HPr is a small phosphocarrier protein of the bacterial sugar phosphotransferase system, and the one studied here comes from Arthrobacter. The site lies where its N-terminal strand runs beside its C-terminal helix.

Target sequence: MEVSVVVANPRGVHAMLAVRIAAIADGFSGRVFLRLASDPNHSVDASQVTSILSLGAGTDEVVTISCDGPGAEKTVAALVAVLTDVD

The binder is a 125-residue nanobody, numbered sequentially rather than by an antibody scheme.

Starting sequence: DVQLVESGGGLVQPGGSLRLSCAASGRTFSDYAMGWFRQAPGKEREFVVAISSSGIRVDAVSLEGRFTISRDNAKNTVYLQINSLRPEDTAVYYCASPERPRNNVTPDIGDYDYWGQGTLVTVSS

Predicted complex (target, then binder):
Amino acid sequence: MEVSVVVANPRGVHAMLAVRIAAIADGFSGRVFLRLASDPNHSVDASQVTSILSLGAGTDEVVTISCDGPGAEKTVAALVAVLTDVD
Amino acid sequence: DVQLVESGGGLVQPGGSLRLSCAASGRTFSDYAMGWFRQAPGKEREFVVAISSSGIRVDAVSLEGRFTISRDNAKNTVYLQINSLRPEDTAVYYCASPERPRNNVTPDIGDYDYWGQGTLVTVSS
């Protein structure tokens, strides 16, 4: 499953969101990748906080989530909820 | 009580556009997320786009931004604008909504409880 979502948080994907993203990705049996739609060649492993932060995803930027395998839809739904959280 | 009714489907040529509508009744529409799904012949129903109560969107990347969801809460209606239609877009299009109010949007088909009857879009040469 691959979906795009706009980052809603005024601070972008800051450290607390990155921690929540990594926890969700770590609970999935497969791999989860994030990238900016504006930088399709820089995809990061969503299970690692430092990798998530390296995206530099700011407010109003489009993030693409790639997640395949059993339970991918529930995992992506949880990640969308974090990426759209405004605190 | 809750009813969703899709309309606007039809036969179009490749490269054309359609605007689908989904009229909602039986509850306060503005409190709920709304989604569009589609089912092509011989395939499973798949996620297209969704919009939260606050207007936040999630889009299927495979559709390359050709599908735009919008909502008009005053009319209890959600829309799907489909541009640059291709033969592979031929499907029955369904609107759907969760049972509970949600601030977030979801691409997970299992989170949707109410479904319309669908409207057929046929793209032929």

All structures and effects on binding described here are computed, not measured in a laboratory. Each step mutates the best design so far, the incumbent, and is compared with it.

## Step 1: D108T

Q: The binder's Asp108, in CDR3, forms a salt bridge with target Lys74 and lies against the like-charged Glu73. Is D108T predicted to weaken binding?

A: Yes, greatly, and the incumbent stays. The variant cannot be placed reliably on the target. Threonine probably gives up the salt bridge while being too short to offer much in return.

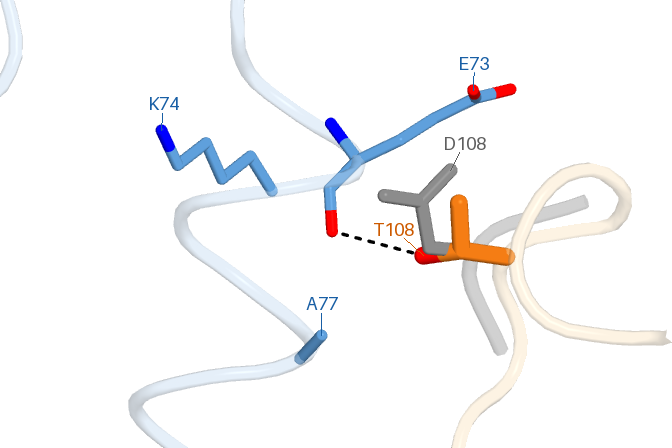
D108T beside target Glu73, Lys74 and Ala77, with the old side chain gray, the new one orange and target residues blue. Throughout, dashed lines are the polar contacts of just the one model drawn; a bond that most other predictions lack is treated as absent in the text.

## Step 2: N103R

Q: Asn103, in CDR3, has no lasting contact with HPr. Does N103R make the nanobody bind better?

A: No, predicted binding stays about the same, so the mutation is not kept. Arginine also makes no lasting contact, which likely explains the indifference.

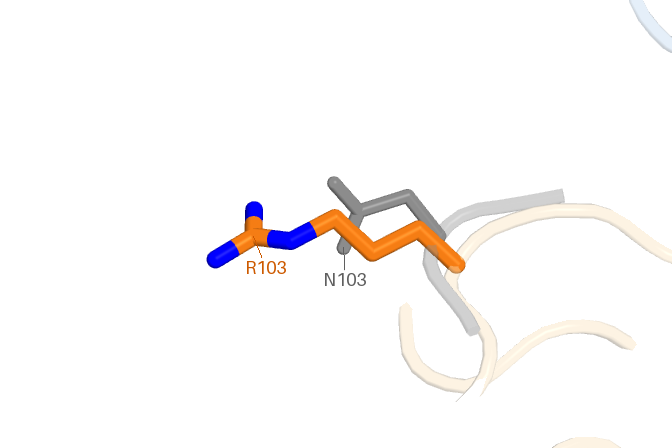
N103R, with no target residue near enough to draw.

## Step 3: D108G

Q: Should D108G, which removes the side chain that meets target Glu73 and Lys74, be avoided?

A: Yes, modelled binding drops. Glycine only grazes Glu73, and the salt bridge is gone. Removing the like charge apparently does not pay for the lost contacts.

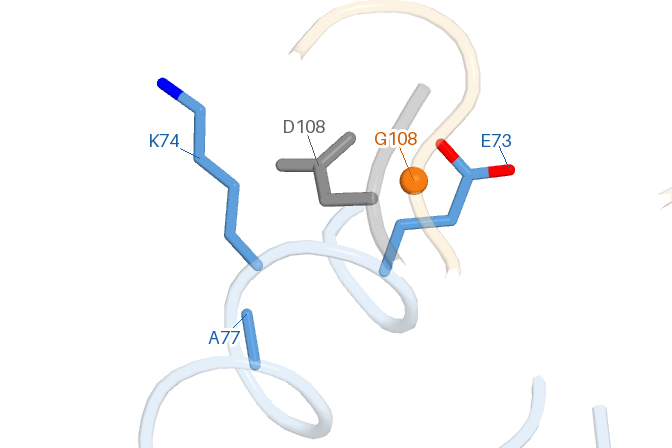
D108G near target Glu73, Lys74 and Ala77.

## Step 4: D59E, V105I, I109L

Q: In CDR2, Asp59 makes a backbone hydrogen bond with target Ser4. In CDR3, Val105 and Ile109 brush target Val80 and Glu73, respectively. What happens with D59E, V105I and I109L together?

A: Predicted binding deteriorates, and the set is dropped. Glu59 keeps the hydrogen bond and Ile105 still brushes Val80, while Leu109 drifts out of contact. These small differences do not identify a cause.

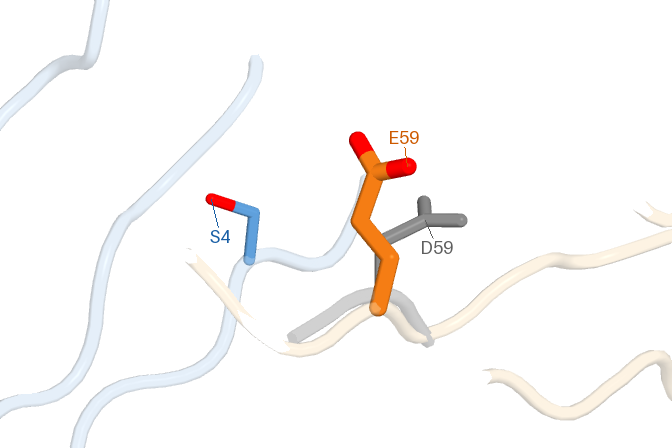
D59E beside target Ser4.

## Step 5: I56P, N104R, D111M

Q: Ile56 in CDR2 rests on target Thr84. In CDR3, Asn104 rests on target Ala81 and Asp111 skims Ala77. Do I56P, N104R and D111M weaken binding?

A: Yes, sharply in the prediction, which yields no dependable complex. Proline may distort CDR2, or arginine may crowd the helix, but the effects cannot be separated.

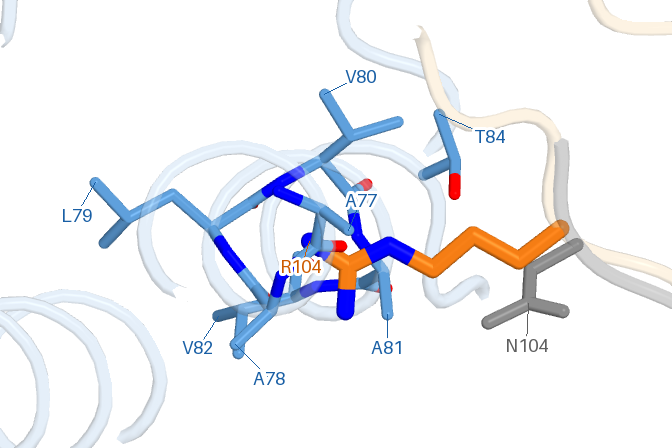
N104R laid onto the earlier design's pose, near target Ala77, Val80, Ala81 and Thr84.

## Step 6: V58L

Q: Val58, in CDR2, nestles against target Val3, Val5 and Val80. Does V58L improve binding?

A: Yes, predicted binding goes up, and this becomes the incumbent. Leucine meets the same three valines, although the binder's framework Val61 loses touch with target Ser4. The longer hydrocarbon side chain probably fills the greasy space between strand and helix more completely.

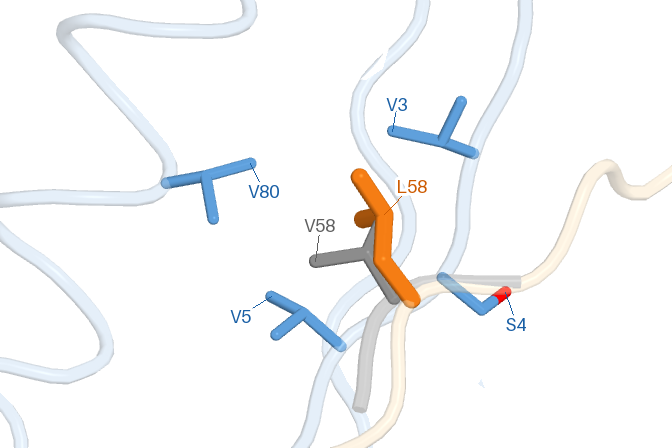
V58L among target Val3, Ser4, Val5 and Val80.

## Step 7: L58H, V105W, D108K

Q: Leu58 sits among the target's three valines, Val105 brushes Val80, and Asp108 meets Glu73 and Lys74. Should the combination L58H, V105W and D108K be avoided?

A: Yes, computed binding falls steeply, with no trustworthy placement. Polar histidine among valines, bulky tryptophan by the helix and lysine facing Lys74 are all plausible culprits.

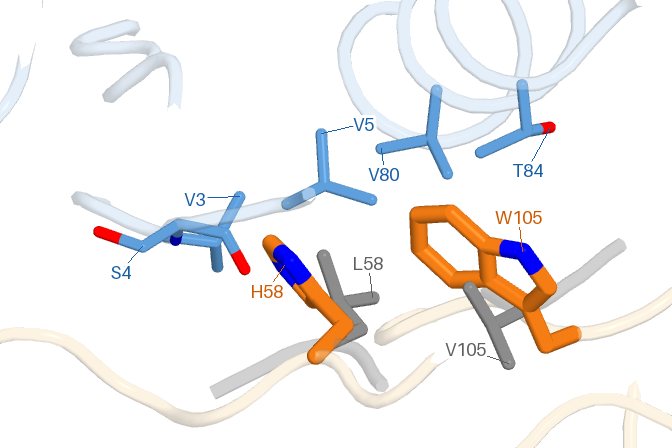
L58H and V105W laid onto the earlier design's pose, near target Val3, Val5, Val80 and Thr84.

## Step 8: D59Q

Q: Asp59 hydrogen-bonds to target Ser4 through its backbone. What happens when the binder carries D59Q?

A: Predicted binding stays level, and the incumbent stands. Glutamine keeps the bond, and the binder's Val61 regains contact with Ser4. A bond between backbones plausibly cares little about this side-chain swap.

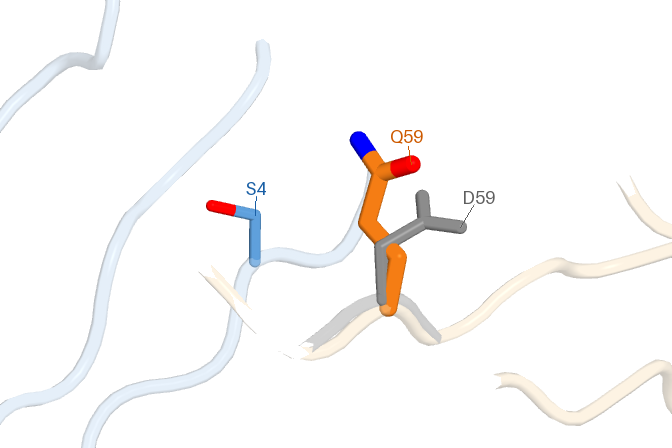
D59Q beside target Ser4.

## Step 9: D108Y

Q: Asp108 still touches target Glu73 and pairs its charge with Lys74. Does D108Y weaken binding?

A: No, it is predicted to strengthen it, and the mutation is carried forward. Tyrosine loses the salt bridge but lies against both residues. Its broad ring probably covers their hydrocarbon stems, repaying the loss in a way that threonine and glycine cannot.

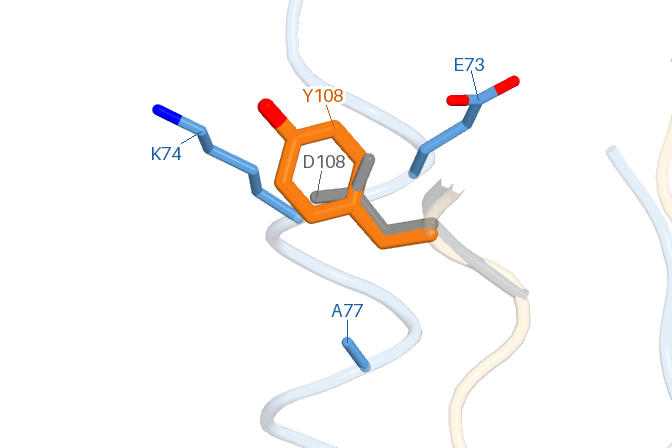
D108Y beside target Glu73, Lys74 and Ala77.

## Step 10: D111F

Q: Asp111 only skims target Ala77. Does D111F make the nanobody bind better?

A: No, the modelled binding is far worse, so Asp111 stays. Phenylalanine finds no steady partner. The binder's Pro107 trades target Ala77 for Val3, and Val61 picks up Ser4. This shift suggests that Asp111 helps position CDR3, though the contacts alone do not explain so large a loss.

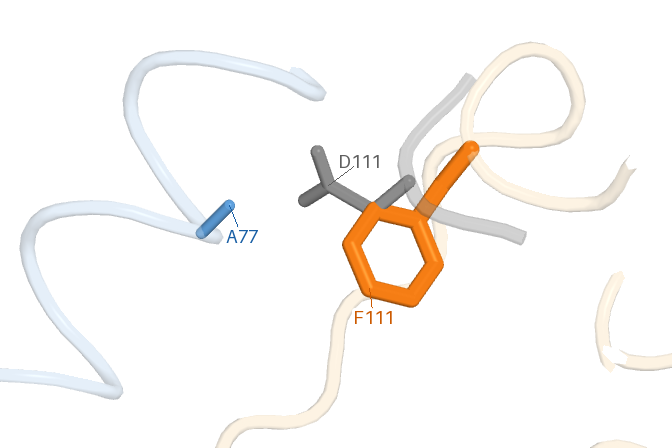
D111F near target Ala77.

## Step 11: I56R, R100W, Y108D

Q: Ile56 rests on target Thr84, Arg100 in CDR3 has no regular contact, and Tyr108 covers target Glu73 and Lys74. Should I56R, R100W and Y108D together be avoided?

A: Yes, predicted binding drops heavily, and no convincing complex emerges. Y108D undoes an earlier gain, but designs with Asp108 still docked, so the other mutations probably contribute.

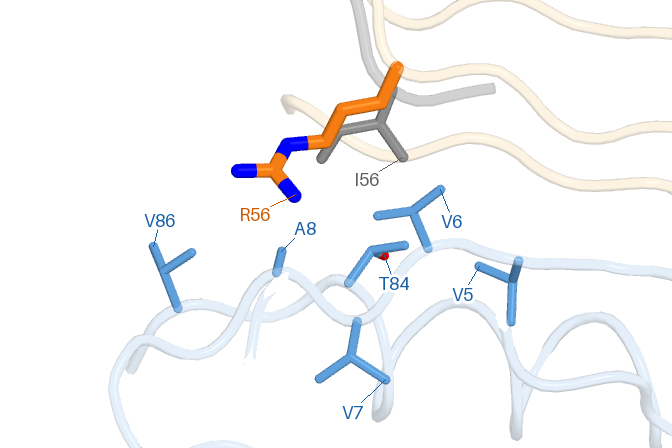
I56R near target Val5, Ala8, Thr84 and Val86.

## Step 12: T106F, Y108M, D111Y

Q: In CDR3, Thr106 and Asp111 both skim target Ala77, while Tyr108 lies against Glu73 and Lys74. What happens with T106F, Y108M and D111Y?

A: Computed binding deteriorates severely, leaving the binder's position uncertain. An aromatic at 111 echoes step 10, but crowding at 106 or losing the ring at 108 could also matter.

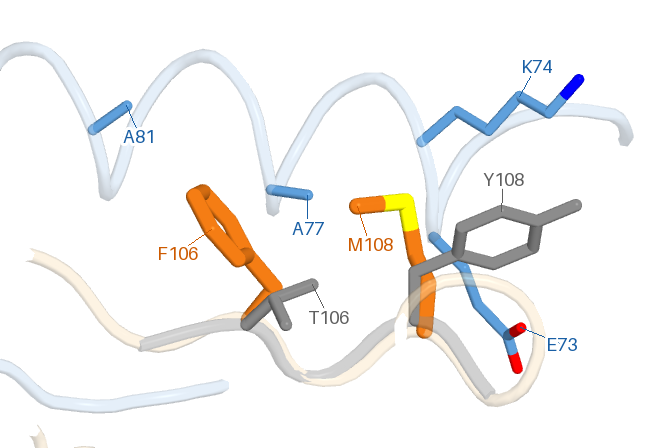
Y108M and T106F laid onto the earlier design's pose, near target Glu73, Lys74, Ala77 and Ala81.

## Step 13: R57M

Q: Arg57, in CDR2, lightly touches target Ser4, Val5 and Val6. Does R57M weaken binding?

A: Yes, according to the prediction, so arginine stays. Methionine makes the same faint contacts, which leaves the decline unexplained.

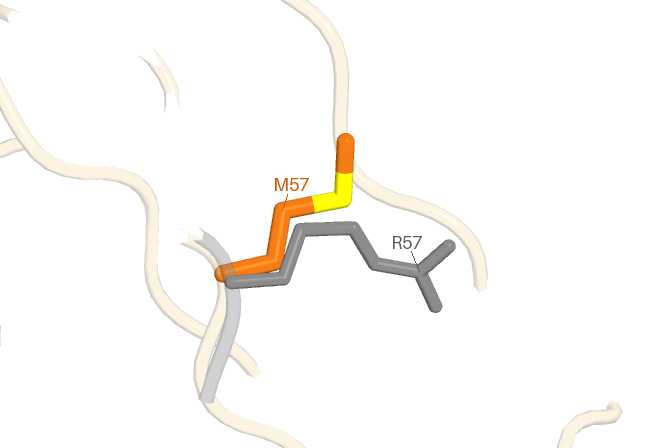
R57M, with no target residue near enough to draw.

## Step 14: N103R, N104S, V105P

Q: Asn103 makes no steady contact, Asn104 now just grazes target Ala81, and Val105 brushes Val80. Do N103R, N104S and V105P improve binding?

A: Yes, predicted binding rises, and all three enter the incumbent. Ser104 settles against Ala81 and Pro105 against Val80, while Arg103 remains out of contact. A small residue beside a rigid proline may let the loop approach the helix. N103R was neutral earlier, which points toward the other two without isolating either.

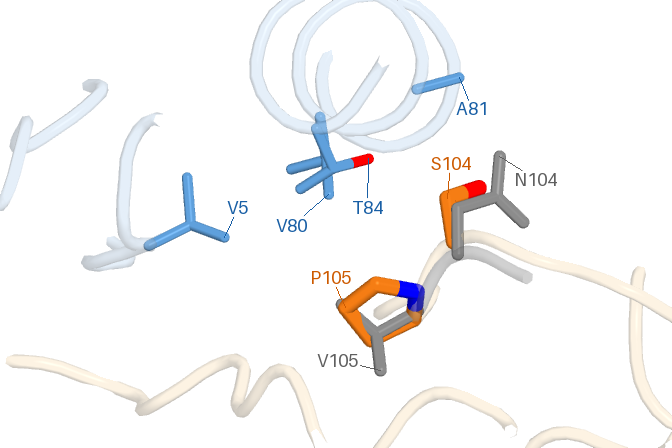
N104S and V105P near target Val5, Val80, Ala81 and Thr84.

## Step 15: L58N

Q: Leu58 contacts target Val3, Val5 and Val80. Should L58N be avoided?

A: Yes, modelled binding collapses, and the variant has no reliable placement. Asparagine is close to leucine in size, but its amide likely finds no hydrogen-bond partners among the valines.

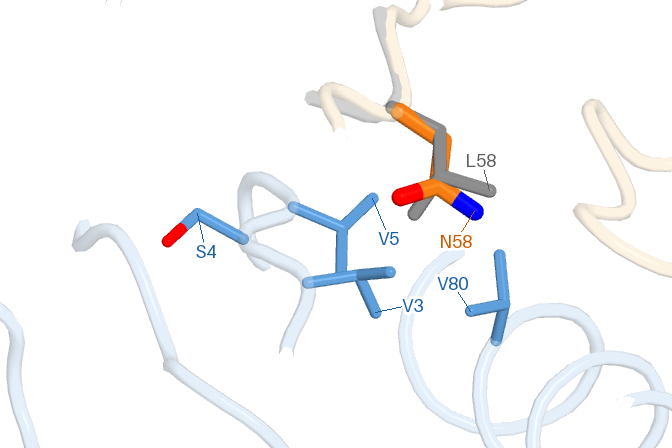
L58N laid onto the earlier design's pose, among target Val3, Ser4, Val5 and Val80.

## Step 16: R57H, S104E, P105N

Q: Arg57 skims target Ser4, Val5 and Val6, while Ser104 and Pro105 sit against Ala81 and Val80. What happens with R57H, S104E and P105N?

A: Predicted binding deteriorates greatly, and the incumbent remains. His57 and Glu104 keep their predecessors' contacts, but Asn105 only grazes Val80. Losing proline's snug fit may contribute, although the other mutations cannot be cleared.

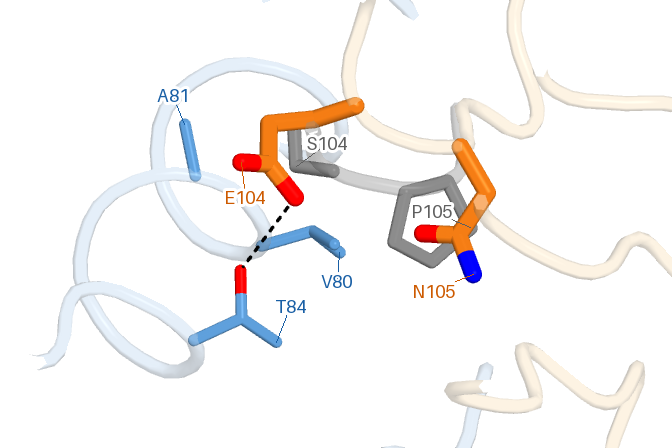
S104E and P105N near target Val80, Ala81 and Thr84.

## What the target wants

The best design comes from step 14 and carries V58L, N103R, N104S, V105P and D108Y. It is predicted to bind far better than the starting nanobody, with a confidently modelled interface.

Final sequence: DVQLVESGGGLVQPGGSLRLSCAASGRTFSDYAMGWFRQAPGKEREFVVAISSSGIRLDAVSLEGRFTISRDNAKNTVYLQINSLRPEDTAVYYCASPERPRRSPTPYIGDYDYWGQGTLVTVSS

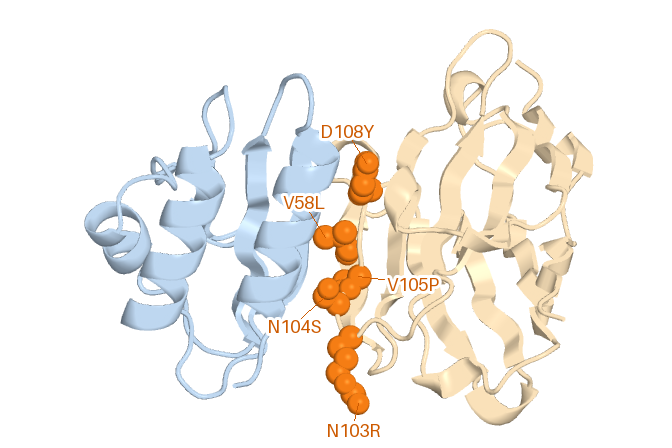
The final complex, with the target pale blue, the binder pale orange and side chains that differ from the start as orange spheres.

Along the target's strand, the predictions favor a hydrophobic residue at binder position 58, with leucine the best tried against Val3, Val5 and Val80. The binder's Asp59 and Val61 make backbone hydrogen bonds to target Ser4 and Glu2, and position 59 tolerates glutamine. Framework Phe47 rests on target Met1.

Along the helix, they favor tyrosine at binder position 108 over target Glu73 and Lys74 and, as a pair, compact Ser104 and Pro105 against Ala81 and Val80. The binder's Pro107 touches target Met1, Val76 and Ala77, and Ile56 touches Thr84, though neither is tested alone.

The predictions argue against asparagine, and probably other polar residues, at binder position 58, and against threonine or glycine at 108. They also favor keeping Arg57 and Asp111, since replacing either alone lowers modelled binding despite their faint contact with HPr.